# Substitutions at the interface of a nanobody with an HxlR-type helix-turn-helix protein

The target is an HTH hxlR-type domain-containing protein: MDPCPVSRTAGVISGKWTILLVRDLAEGRSRFCELERSLAGISPRTLSLRLRALEEEGIVERQTFPEVPPRVEYALTSKGLDLLPIIEDMRAYGLRWLGDADDCMPADVPDAAAVAG

The starting binder is a nanobody (VHH): DVQLVESGGGLVQPGGSLRLSCAASGFIDSLDVMGWFRQAPGKEREFIGAISLFYGYPYYAVSEKGRFTISRDNSKNTLYLQMNSLRPEDTAVYYCAAFKKGVKPLLTPSSYDYWGQGTLVTVSS

Predicted structure:
């Protein structure tokens, strides 16, 4: 019963991994193993729990395709889709204010401070 | 009620580009999402991508990443699908689709309340 929409949204995306998981789904990763590799350091148990929580919140859907063996993919719902602007604003803030540019980027990452802009 | 009308389909050579349009009319303020699907002969409708009508951010099927771009005009009445580097396997009827406000799966055709009649794209030399 929190009246503040910002506080309620913060609760939905709270935790180290939740918003990063949404980011990686938006970037085209759909399989459990792809997400696990992309989120370096996450345990399979933590990833599974986070995906389940996102499903229960209506942000992510899980789809089983009739292949042999069956293929399972995760995708964003319409509710999840509307988190993308938030992610892009987080990226812009990080580049502007937190940007030594080693936040999971290649070793030759462009100097974000030099973009000054 | 909402009506969707696709246009821009046609014959194009392999490696070519094509831009499809979907004009929306009626009670378009009731819509949350517009998207593109395609259906090749003998196959089920396949999700290409969708865009939030509130925020304008697109989401794409993994298989279409990098070649196709979804965008809309500033009035939000027209949805576009820019297709580049076309291949014969892209030959299909392309459908515009939309659904009303609510939390729904993006990839599932049954989520979509409104569909256009489709526009045929043929990629052949």
């Amino acid at each position: 019963m929190d009246p503040c929409p910002v506080s309620r949204t913060a609760g939905v995306i709270s935790g180290k991994w939740t918003i990063l998981l949404v980011r990686d789904l938006a970037e085209g990763r759909s399989r459990f193993c792809e997400l696990e590799r992309s989120l370096a350091g996450i345990s399979p148990r933590t990833l599974s729990l986070r995906l389940r929580a996102l499903e229960e919140e209506g942000i992510v859907e899980r789809q089983t395709f009739p292949e042999v063996p069956p293929r399972v993919e995760y995708a964003l719902t319409s509710k999840g889709l509307d988190l993308l602007p938030i992610i892009e604003d987080m990226r812009a803030y990080g580049l502007r204010w937190l940007g030594d540019a080693d936040d999971c980027m290649p070793a030759d990452v462009p100097d974000a401070a030099a973009v000054a802009g | 009620d909402v009506q969707l009308v696709e246009s821009g389909g046609g014959l194009v050579q392999p490696g070519g580009s094509l831009r499809l349009s979907c004009a929306a009319s009626g009670f378009i303020d009731s819509l949350d999402v517009m998207g593109w699907f395609r259906q090749a002969p003998g196959k089920e409708r396949e999700f290409i991508g969708a865009i939030s009508l509130f925020y304008g951010y697109p989401y794409y099927a993994v298989s279409e990443k990098g070649r196709f771009t979804i965008s809309r005009d500033n009035s939000k009445n027209t949805l576009y699908l820019q297709m580049n580097s076309l291949r014969p396997e892209d030959t299909a009827v392309y459908y515009c689709a939309a659904f009303k406000k609510g939390v729904k799966p993006l990839l599932t055709p049954s989520s979509y309340d409104y569909w256009g009649q489709g526009t045929l794209v043929t990629v052949s030399s």

The target site combines helical residues (A26, S78, K79, L81, D82, L84, P85, E88), strand residues (E61, Q63, E73 to L76) and loop residues G58 and T77. It offers hydrophobic side chains alongside several carboxylates, and the nanobody meets it mainly through CDR2 and CDR3. Numbering is sequential along each chain and follows no antibody scheme.

All structures and effects on binding are computed, and none has been measured in an assay. Each round alters the parent, meaning the best nanobody so far.

## 1. Y57V/Y59N

The CDR2 variant Y57V/Y59N is predicted to bind worse than the parent. Originally, Y57 rests against target L84, P85 and E88, and Y59 against target A26 and L76. The variant cannot be placed reliably, so lost packing from the smaller side chains is only a plausible explanation.

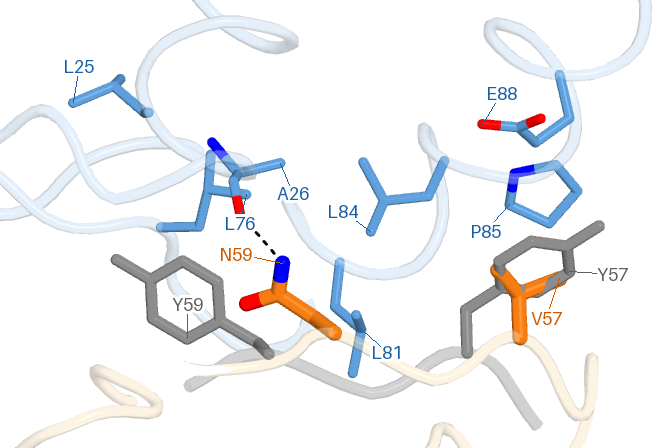
Y57V/Y59N near target A26, L76, L84, P85 and E88, with old side chains gray, new ones orange and target residues blue. Each close-up shows one of several predicted models, with close polar atoms joined by dashes; a bond that most other predictions lack is treated as absent in the text.

## 2. P105D

With P105D in CDR3, the modelled interface deteriorates. Proline lies against target E61; aspartate keeps that contact but brings two negative charges together, which probably repel.

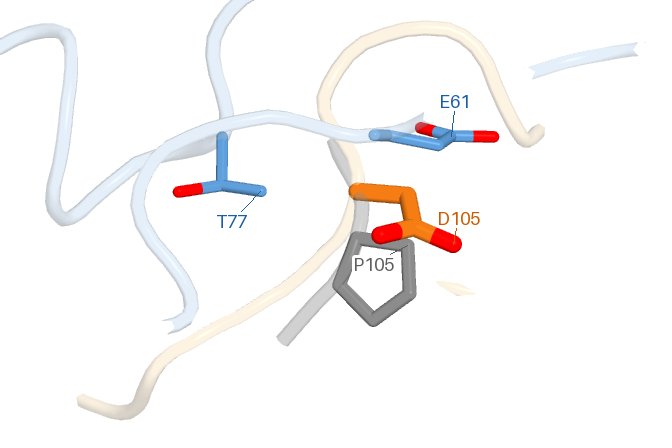
P105D beside target E61 and T77.

## 3. Y55H/L106N

Y55H/L106N underperforms severely in silico. In the parent, Y55 of CDR2 covers target D82 and P85, while L106 of CDR3 sits among target L76, T77, S78 and L81. Both replacements are more polar and may weaken this packing, but no dependable pose emerges and their effects cannot be separated.

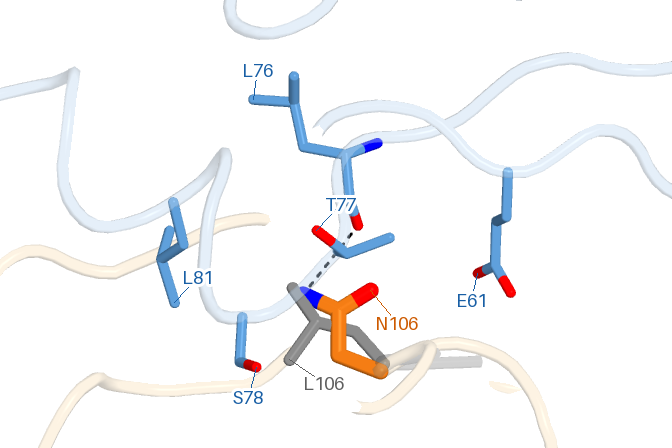
L106N among target L76, T77, S78 and L81.

## 4. K104R

K104R leaves predicted binding about the same and is not kept. Both residues hydrogen-bond to target S78 through the CDR3 backbone, which probably explains why exchanging one basic side chain for another matters little.

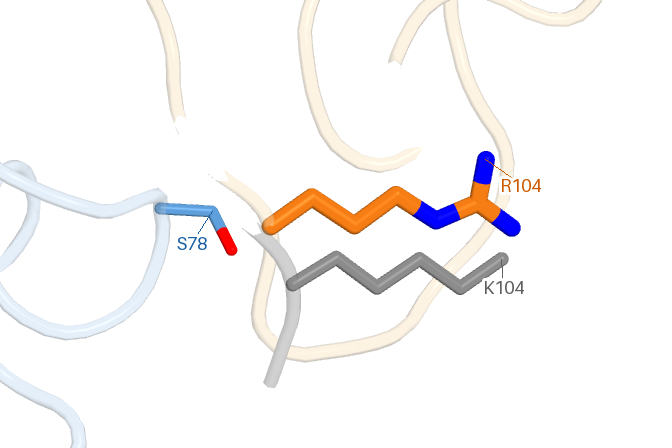
K104R next to target S78.

## 5. Y57W/L106Y

Y57W/L106Y is predicted to bind far worse. It enlarges both the side chain facing target L84, P85 and E88 and the one nestled between target L76 and L81. Crowding is possible at either place, but the variant's placement is too uncertain to show it.

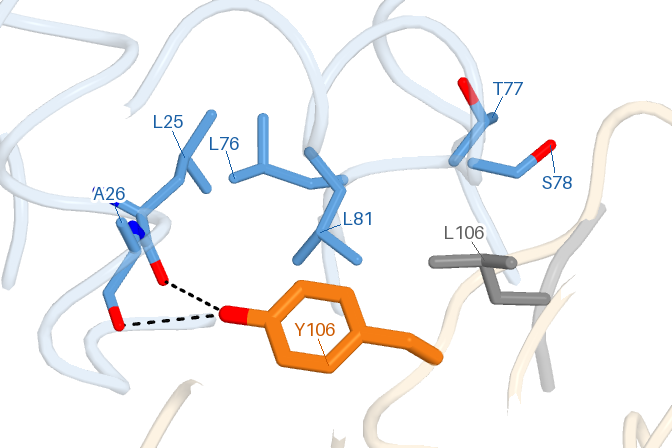
L106Y with target A26, L76, T77, S78 and L81.

## 6. S52D

The CDR2 substitution S52D underperforms in silico. Serine touches target L81 and hydrogen-bonds to target D82. Aspartate retains the first contact but replaces the bond with a close pairing of like charges, the likely source of the penalty.

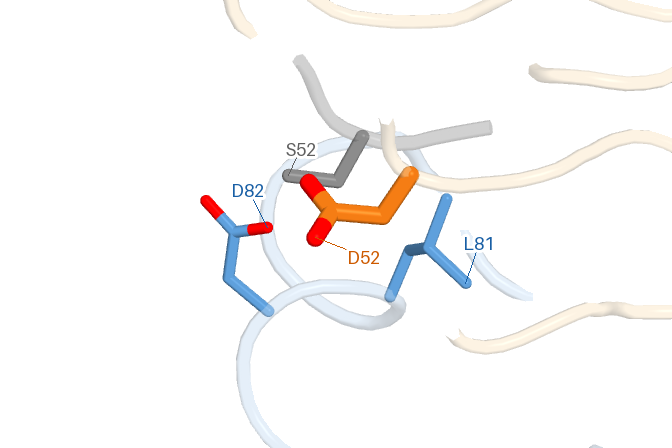
S52D beside target L81 and D82.

## 7. F99Q/V103D

When CDR3 takes F99Q/V103D, the modelled interface deteriorates. F99 leans on target S78, which glutamine only grazes. V103 contacts target G58 and K79, whereas aspartate keeps only the lysine, without forming a salt bridge. Reduced packing at either position could account for the result.

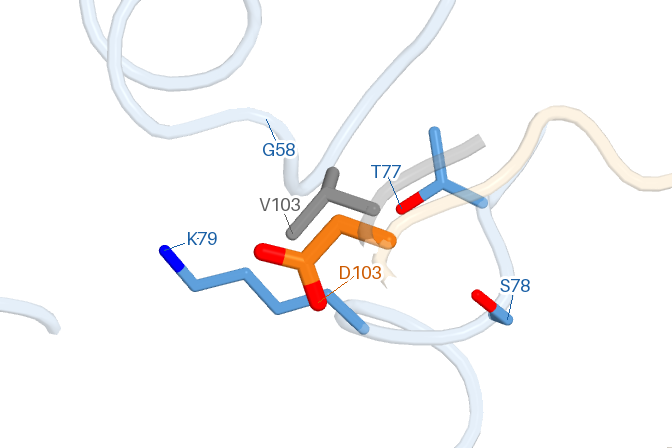
V103D near target G58, T77, S78 and K79.

## 8. Y57W

Alone, Y57W makes little difference in silico, and the starting design remains the parent. Tryptophan keeps contact with target P85 and E88 but loses target L84. This tolerance implicates L106Y in the large loss of round 5, either alone or in combination with the tryptophan.

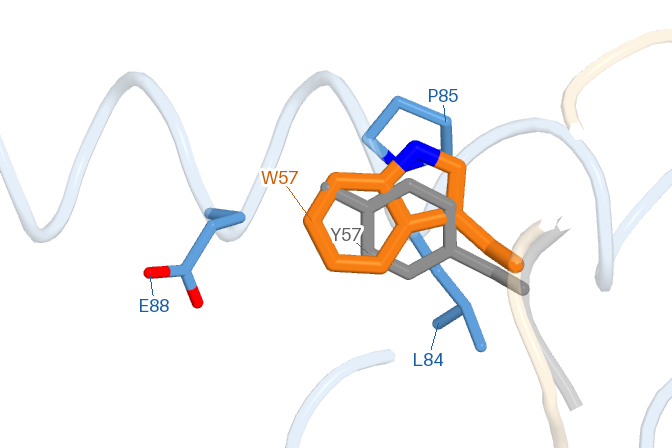
Y57W against target L84, P85 and E88.

## 9. I51L/P105L

I51L/P105L is predicted to bind worse. Either residue at CDR2 position 51 scarcely reaches target L81, and L105 lies against target E61 as proline did. These contacts do not explain the decline.

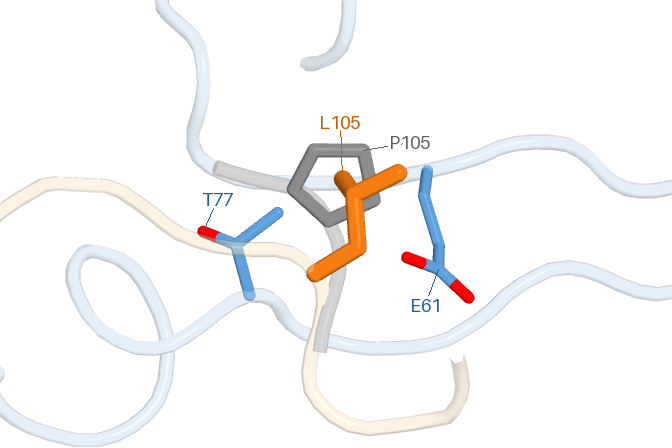
P105L beside target E61 and T77.

## 10. Y57F/Y59L

With Y57F/Y59L the modelled interface improves, and this variant becomes the parent. F57 preserves the ring's contacts with target L84, P85 and E88. L59 stays on target A26 and exchanges target L76 for L81 and L84, suggesting that a branched aliphatic side chain fits this leucine-rich patch well.

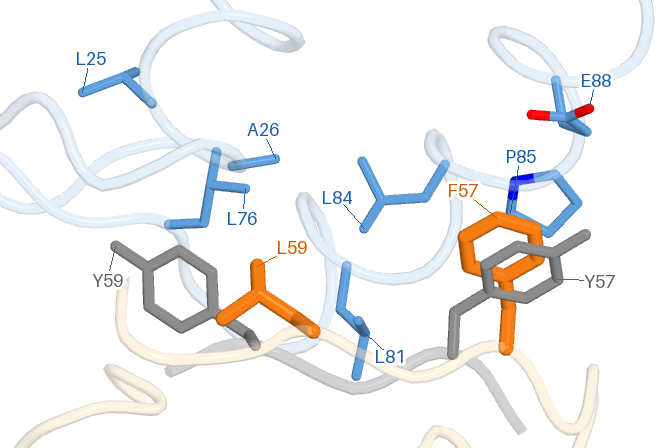
Y57F/Y59L with target A26, L76, L81, L84, P85 and E88.

## 11. F57Y/V103I

F57Y/V103I roughly matches the parent in silico and is not carried forward. The restored hydroxyl hydrogen-bonds to target E88, while isoleucine touches target G58, T77 and K79 just as valine does. Y59L therefore seems the likelier source of the preceding gain, although V103I prevents a clean comparison.

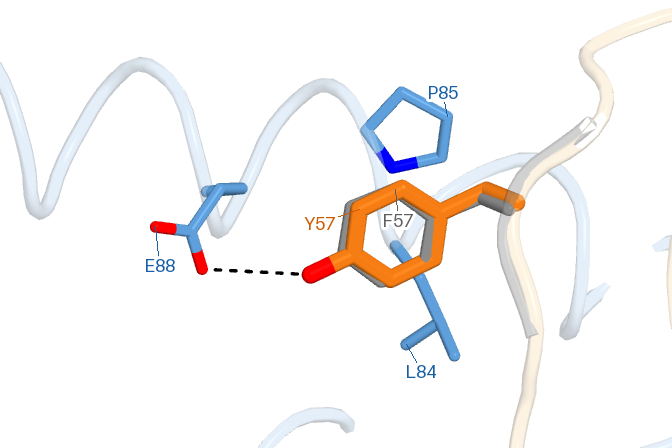
F57Y against target L84, P85 and E88.

## 12. F54A/L107R

F54A/L107R outperforms the parent in silico, and both substitutions are retained. Position 54 in CDR2 has no persistent target contact before or after, and R107 in CDR3 rests on target A75 as leucine did. Elsewhere, binder L59 gains contact with target L76. A small shift in fit may be responsible, but neither substitution can be credited individually.

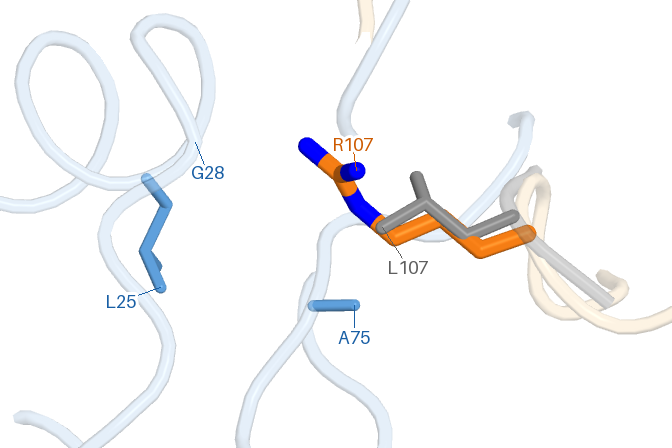
L107R near target L25, G28 and A75.

## 13. V103L/R107T

Under V103L/R107T, the modelled interface deteriorates. L103 keeps target K79 but loses G58 and T77, and T107 only brushes target Q63 and A75. Binder K104 also loses its backbone hydrogen bonds to target S78, and binder L59 leaves target L76. CDR3 appears to settle differently, and new contacts from binder D32 to target S78 and binder P105 to target Q63 evidently do not compensate.

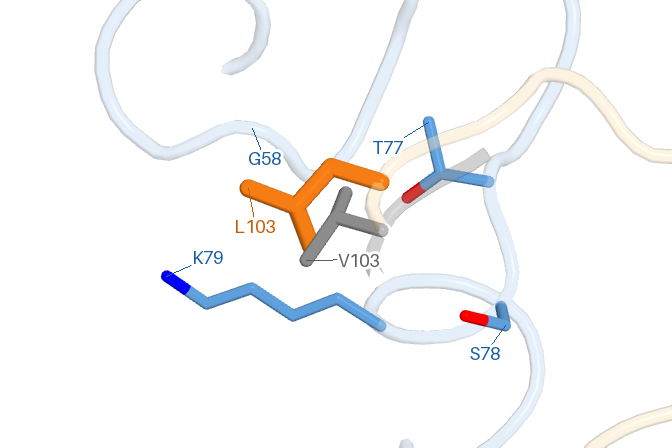
V103L near target G58, T77, S78 and K79.

## 14. P105S

P105S is predicted to bind better and joins the parent. Where proline merely touched target E61, serine hydrogen-bonds to it. Binder R107 also gains a salt bridge with target E73, although binder L106 loses contact with target L76. Removing the proline ring may free the loop to make both polar interactions.

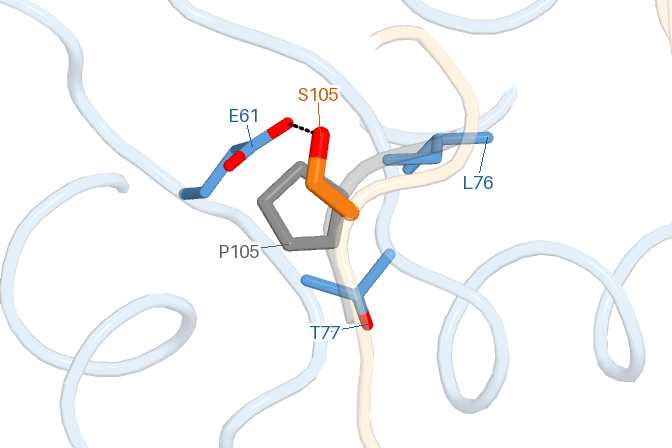
P105S beside target E61, L76 and T77.

## 15. S105R

S105R underperforms in silico, so serine stays. Arginine forms a salt bridge with target E61, but the one between binder R107 and target E73 disappears. Opposite charge is thus insufficient here, perhaps because the long side chain disturbs the rest of the loop.

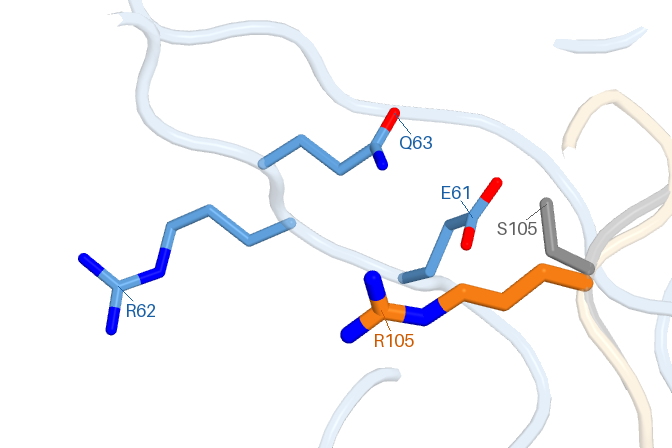
S105R with target E61, R62 and Q63.

## The final design and what the target favors

The best design, from round 14, carries F54A/Y57F/Y59L/P105S/L107R: DVQLVESGGGLVQPGGSLRLSCAASGFIDSLDVMGWFRQAPGKEREFIGAISLAYGFPLYAVSEKGRFTISRDNSKNTLYLQMNSLRPEDTAVYYCAAFKKGVKSLRTPSSYDYWGQGTLVTVSS

It is predicted to bind far better than the starting nanobody, with moderate confidence in the modelled interface.

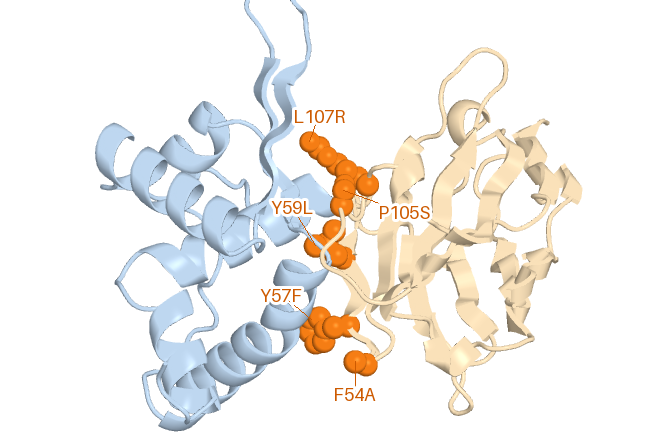
The final complex, with the target pale blue, the binder pale orange and side chains that differ from the start as orange spheres.

In CDR2, the predictions favor hydrophobic coverage of the target helices. Binder position 57 suits an aromatic ring over target P85 and E88, with the exact ring apparently secondary, and position 59 suits leucine among target A26, L76, L81 and L84. Binder S52 supplies a neutral hydrogen-bond partner for target D82, and Y55 packs alongside, though its contribution is never isolated.

In CDR3, they favor preserving the backbone hydrogen bonds from binder G102 and K104 to target S78, supported by F99, valine or isoleucine at 103, and leucine at 106. A small hydrogen-bond donor at 105 suits target E61, while arginine at 107 can reach target E73. The models disfavor carboxylates facing target E61 or D82 and bulky residues at 105. On the less direct evidence of paired substitutions, they also disfavor enlarging L106 or making the packing residues more polar.